A minibinder against a nucleotidyltransferase domain-containing protein

The target is a nucleotidyltransferase domain-containing protein from Ignavibacteriota.

Target sequence: MAKKEIEKIKNEIELFADRKNVTIDKIVLFGSQILGTANKDSDIDLLLVSKDFANKTYSQRIKKLLGLNRQLVKLTNKPFDILYYSDEEWANTSTLMIQEAKLNGKVIFEN

Starting binder sequence: SEYERRLRRALKTVQRVLDFNADKFSEEVVDALYRLLELLDDLLRGKVTPEEKERYFDAFEKRVEDEAEKHEELAEIVREVELLR

Structure prediction before any mutation:
């Protein structure tokens, strides 16, 4: 994935989240885009970390940022898989997806 | 595992359908989709018994069955739920 496209994705996430009063602490790109297995139909796998997701269920997090996936697809003409985790979940490696992102992902934004 | 990949695919599909298509559906179906998201995340975290899973999938499919006949996006989700049983 080109550096210019990564910057567009990062900037759009920050702008979208800001309009929703969500502060993004970290954005991690992972999966096929980093592992070199991506093709034209591969998802862009993103993991978003925010203190504002603390004490929220997963559906509440998705609801808070509803429309972000659509906006990123519009921006890039590529499919996205976006995961939403709290700072505590990231720190504690609470899921296999966080573990994968820590081992094989690239941090494209960190506050 | 293959099952974890199916869970991830279903979660992604539900999230995408909500992002792109929620305005097509009744409030009942939108609520069912958000509840399905919670279940899929709980399954990925290992927090759901097989019995709870089956009860929840039965309830979900009943809540959406009429509108799934009208909307391919919901029918796709129902098919993915069936693969997770």
């Amino acid at each position: 994935m080109a550096k210019k496209e990564i910057e567009k994705i990062k900037n759009e996430i920050e702008l979208f989240a800001d309009r929703k009063n969500v502060t993004i602490d970290k954005i991690v790109l992972f999966g096929s885009q980093i592992l070199g297995t991506a093709n034209k139909d591969s998802d862009i796998d993103l993991l978003l970390v925010s203190k504002d997701f603390a004490n929220k269920t997963y559906s509440q997090r998705i609801k808070k940022l509803l429309g972000l996936n659509r906006q990123l697809v519009k921006l890039t003409n590529k499919p996205f898989d976006i995961l939403y985790y709290s700072d505590e979940e990231w720190a504690n490696t609470s899921t296999l997806m966080i573990q994968e992102a820590k081992l094989n992902g690239k941090v494209i934004f960190e506050n | 595992s293959e099952y974890e990949r199916r869970l991830r695919r279903a979660l992604k599909t539900v999230q995408r359908v909500l992002d792109f298509n929620a305005d097509k559906f009744s409030e009942e179906v939108v609520d069912a989709l958000y509840r399905l998201l919670e279940l899929l995340d709980d399954l990925l975290r290992g927090k759901v018994t097989p019995e709870e899973k089956e009860r929840y999938f039965d309830a979900f499919e009943k809540r959406v069955e009429d509108e799934a006949e009208k909307h391919e996006e919901l029918a796709e989700i129902v098919r993915e739920v069936e693969l997770l049983r």

All structures and changes in binding described here are computed predictions, and none has been confirmed by measurement.

In the first trial, engineered into the starting design, the Q15->S/D19->R mutations greatly loosen predicted binding. Binder Q15 originally rests against target I62, while binder D19 hydrogen bonds to the backbone of target G67 and touches N69. The variant cannot be placed reliably on the target, and the effect of shortening one side chain cannot be separated from that of reversing the other's charge. The starting design remains the parent sequence.

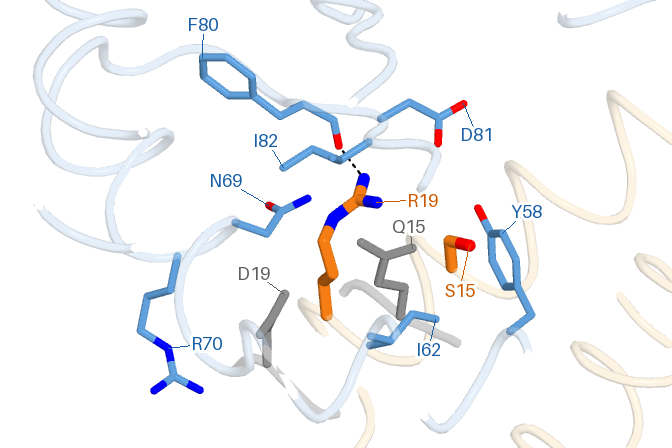
Q15->S/D19->R, with old side chains in gray, new ones in orange, and target Y58, I62, N69, R70 and their neighbours in blue. Dashes in these pictures mark polar contacts in a single prediction; the description keeps to bonds found in a majority of the models.

The second trial makes E38->D/D41->L, and the predicted consequence is much weaker binding. In the binder's second helix, E38 hydrogen bonds to target T57 and S59, and D41 lies against target Y58. No dependable complex emerges for the variant. Aspartate may be too short to keep glutamate's contacts, but either mutation could be responsible, and both are dropped.

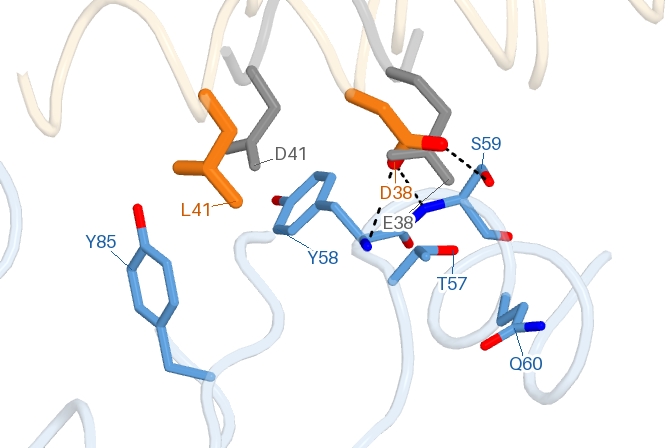
E38->D/D41->L beside target T57, Y58, S59, Q60 and Y85.

In the third trial, D19->L alone makes modelled binding far weaker and is discarded. A leucine side chain cannot form hydrogen bonds, so the loss may reflect a need for polarity near target G67 and N69. The variant's placement is too uncertain to show what leucine touches.

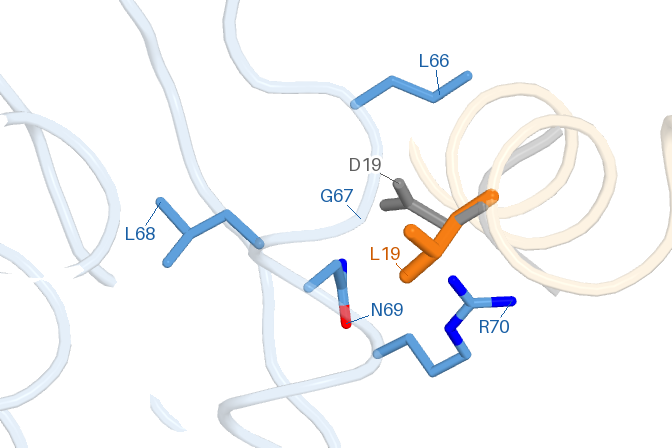
D19->L, laid onto the earlier design's pose, with target L66, G67, L68, N69 and R70.

In the fourth trial, R8->E in the binder is expected to raise affinity for the target. Arginine at this position in the first helix only leans on target M97. Glutamate touches both L96 and M97 and hydrogen bonds to the M97 backbone. A carboxylate can accept a bond from a backbone amide, as arginine's side chain cannot, which plausibly explains the gain. Nearby, binder Q15 gains a hydrogen bond to target Y58, binder R16 pairs with target D81, and binder K12 switches from target D43 to D45, while binder D19 leaves target G67. E8 enters the parent sequence.

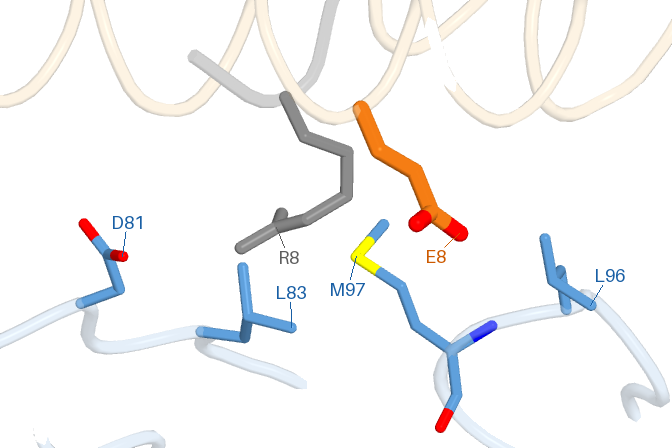
R8->E with target D81, L83, L96 and M97.

Engineered into this parent sequence in the fifth trial, the L37->F mutation sharply loosens predicted binding. Binder L37 sits against target I62, and with phenylalanine there is no well-defined binding mode. Both side chains are hydrophobic, so the size or rigid shape of the ring is the likelier problem. Leucine stays.

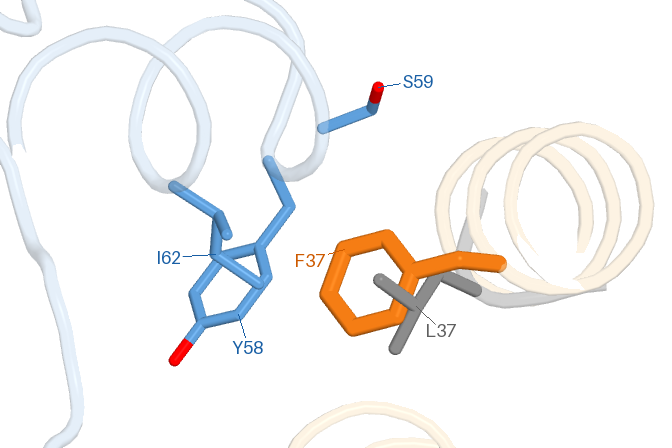
L37->F with target Y58, S59 and I62.

The sixth trial introduces E38->M, with greatly weakened binding as the computed consequence. In the parent sequence, binder E38 lies against target S59. The variant has no trustworthy placement, but a nonpolar side chain may be a poor partner for the hydroxyl groups of target T57 and S59. The mutation is set aside.

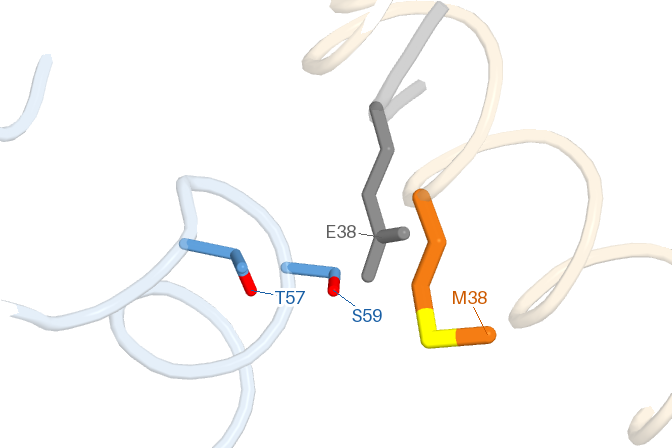
E38->M beside target T57 and S59.

In the seventh trial, D41->H makes predicted binding stronger. Histidine keeps the contact with target Y58 and adds a hydrogen bond to target E89. Its ring probably suits this spot because it can lie against tyrosine while donating a bond to a carboxylate that aspartate would repel. On the first helix, binder E4 and E8 also gain hydrogen bonds to the backbone of target L96. H41 is carried forward.

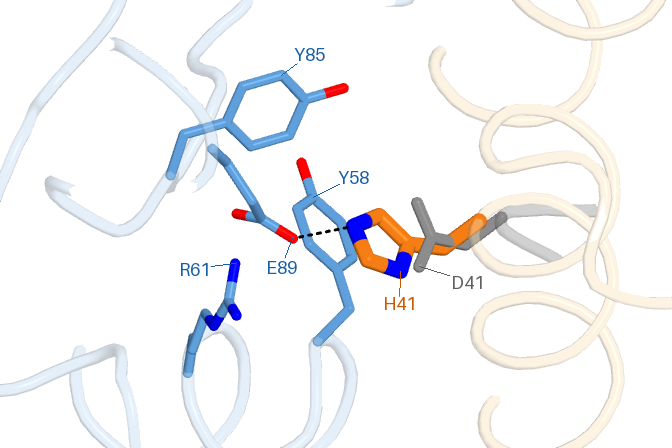
D41->H with target Y58, R61, Y85 and E89.

In the eighth trial, K12->M is expected to leave affinity about the same. Binder K12 forms a salt bridge with target D45 and touches D81. Methionine gives up the bridge, keeps the D81 contact and reaches target L83. Amid small rearrangements elsewhere, the new hydrophobic contact appears to offset the lost charge pair. The parent sequence keeps lysine.

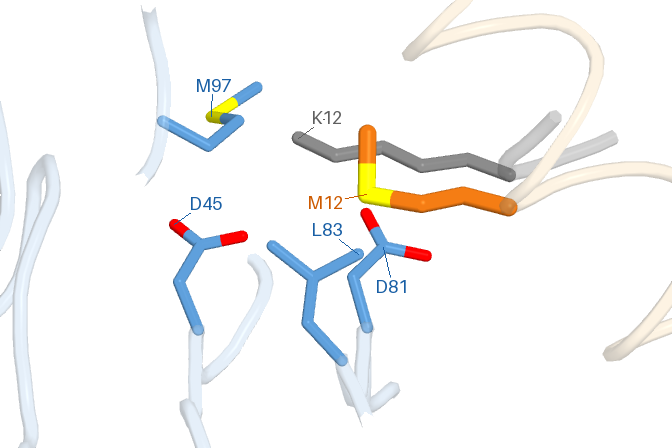
K12->M with target D45, D81, L83 and M97.

Introduced in the ninth trial, the Y34->R mutation greatly loosens modelled binding. Binder Y34 spreads across target S59, I62 and K63, and its backbone hydrogen bonds to S59. Arginine removes the aromatic surface and would bring a positive charge near target K63. Either might matter, though the variant gives no reliable complex to inspect. Tyrosine is retained.

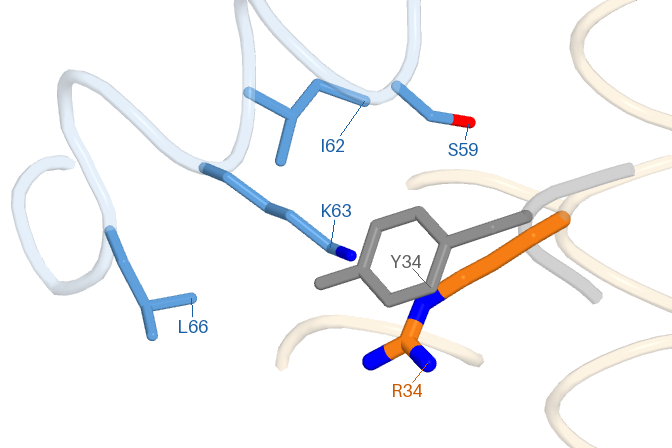
Y34->R with target S59, I62, K63 and L66.

The tenth trial repeats D19->L, now alongside E8 and H41, and the predicted consequence is weakened binding. Here binder D19 hydrogen bonds to target N69. Leucine still touches N69 and keeps the bond from its own backbone to target R70, but the bond to N69 disappears, as does one from the backbone of binder F20 to R70. The penalty is smaller than in the third trial, yet both suggest a preference for a polar side chain. Aspartate stays.

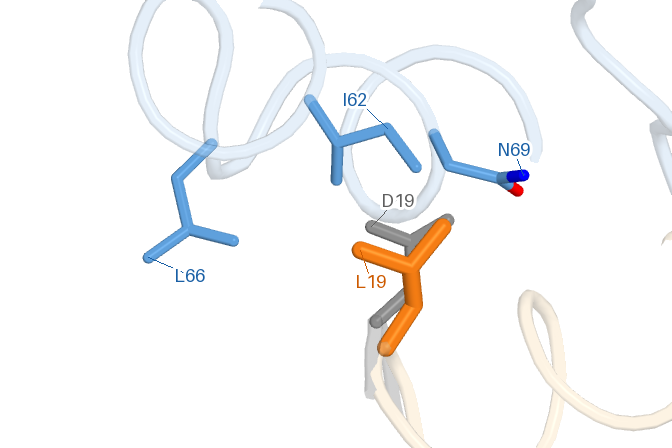
D19->L with target I62, L66 and N69.

In the eleventh trial, L18->V makes computed binding essentially no different. Binder L18 only grazes target L66, and valine brushes I62 and L66 just as lightly. The position seems too peripheral for this modest change to matter, and the mutation is not adopted.

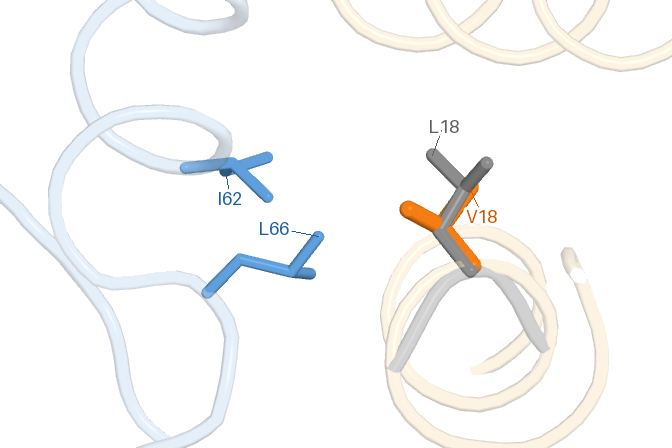
L18->V beside target I62 and L66.

In the twelfth trial, R5->I/Q15->M is expected to lower affinity severely. Binder I5 meets target L96 more fully than arginine does. Binder M15 lies against target Y58 and I62 but lacks glutamine's hydrogen bonds to Y58 and the I82 backbone. Binder D19 also trades its bond to target N69 for one to the G67 backbone. Added nonpolar contact may be poor compensation for glutamine's bonds, although neither mutation is tested alone. Both are rejected.

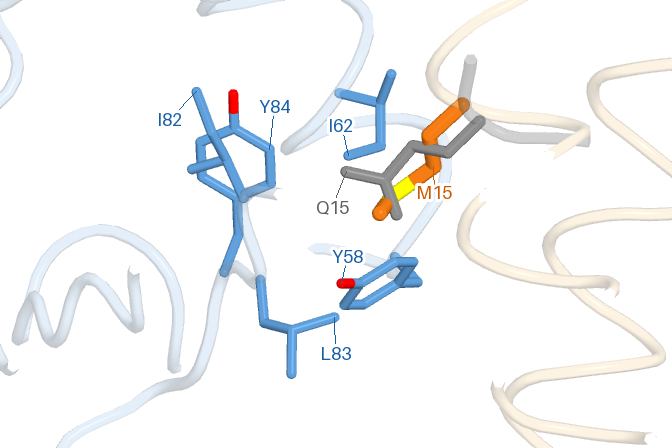
Q15->M with target Y58, I62, I82, L83 and Y84.

Engineered into the parent sequence in the thirteenth trial, the E8->F/R16->Y mutations drastically loosen predicted binding. Binder F8 still touches target L96 and M97 but cannot accept their backbone hydrogen bonds. Binder Y16 finds no lasting partner, whereas arginine forms salt bridges with target D43 and D81. Each mutation removes a polar anchor, so the loss cannot be assigned to one, and neither is kept.

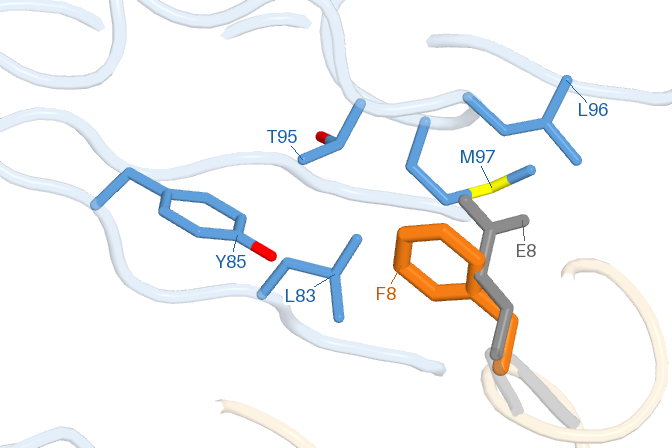
E8->F with target L83, Y85, T95, L96 and M97.

The fourteenth trial makes R45->M, and the modelled consequence is strengthened binding. Binder R45 forms a salt bridge with target E89. Methionine stays against E89 and extends to target Y85 and T93, while binder H41 also gains contact with Y85. This broader fit is apparently worth more than the charge pair. Binder E38 meanwhile trades its bonds to the backbone of target Y58 and S59 for one to T57. M45 joins the parent sequence.

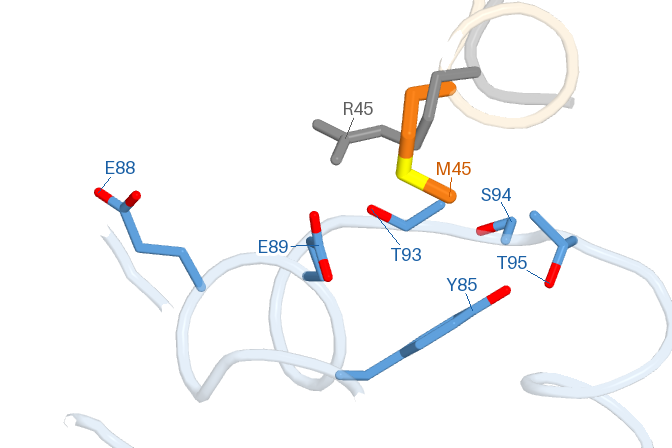
R45->M with target Y85, E89, T93 and their neighbours.

In the fifteenth trial, K12->M/E38->N makes predicted binding stronger. Binder M12 gives up the salt bridge to target D45 and lies along the strand at D81, I82 and L83. Binder N38 exchanges glutamate's bond to target T57 for bonds to the Y58 and S59 backbone and the S59 side chain, a role suited to a short amide that can both donate and accept. Since K12->M alone is neutral in the eighth trial, asparagine may supply the gain, but that earlier parent sequence lacks M45, so only the pair can be credited. Both are carried forward.

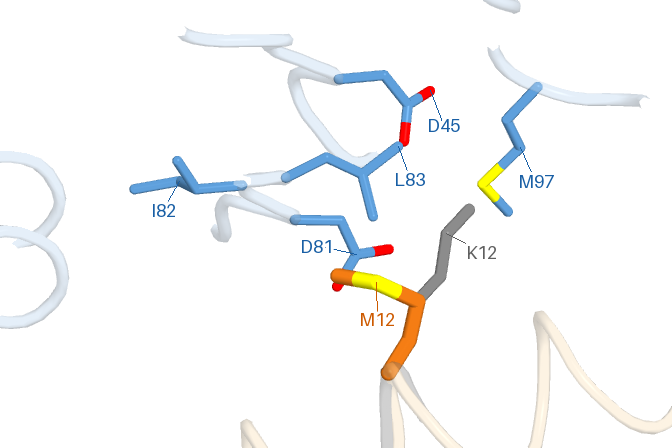
K12->M with target D45, D81, I82, L83 and M97.

In the sixteenth trial, D42->A in the binder is expected to leave affinity intact. Neither side chain makes a persistent contact with the target, which probably explains the indifference, although binder R5 slips away from target L96. The parent sequence is unchanged.

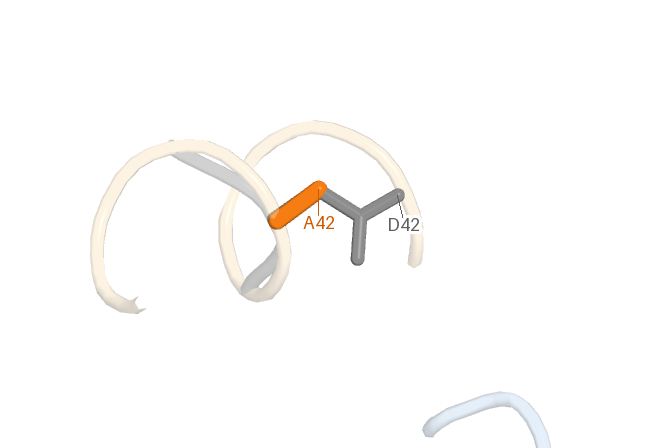
D42->A, with no target residue near enough to be drawn.

The best design is the one from the fifteenth trial. It carries R8->E/K12->M/E38->N/D41->H/R45->M, has a confidently modelled interface, and is predicted to bind far better than the starting design.

Final binder sequence: SEYERRLERALMTVQRVLDFNADKFSEEVVDALYRLLNLLHDLLMGKVTPEEKERYFDAFEKRVEDEAEKHEELAEIVREVELLR

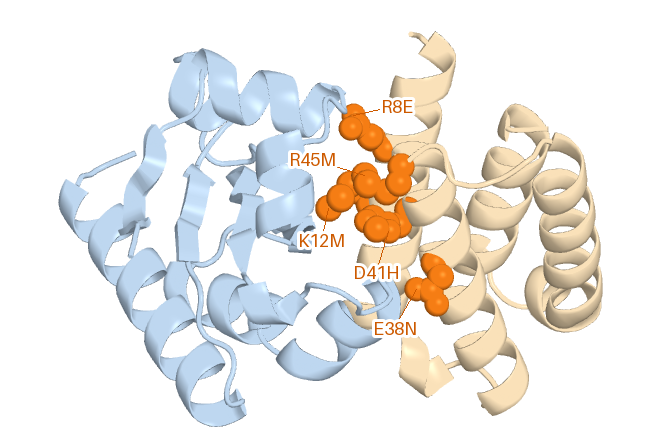
The final complex, with the target in pale blue, the binder in pale orange, and side chains that differ from the start as orange spheres.

Against this target, the predictions favor well-placed hydrogen bonds, many to the target's backbone, around a nonpolar contact with target Y58 and I62. On the binder's first helix, they favor glutamate at 8 for the backbone of target L96 and M97, and aspartate at 19 for target N69. Glutamine at 15, bonding to target Y58 and I82, and arginine at 16, pairing with target D81, also appear worth keeping, though the evidence comes from paired mutations. Position 12 accepts lysine or methionine.

On the second helix, the predictions favor tyrosine at 34 against target S59 and K63, leucine at 37 against Y58 and I62, and a hydrogen-bonding side chain at 38, with asparagine faring best in company with binder M12. Histidine at 41 and methionine at 45 suit the target surface around Y85 and E89. The changes to avoid are nonpolar replacements of the hydrogen-bonding residues at 19 and 38, and probably at 8 and 15, along with phenylalanine at 37 and arginine at 34. The mutations tried at the outlying binder positions 18 and 42 make little predicted difference.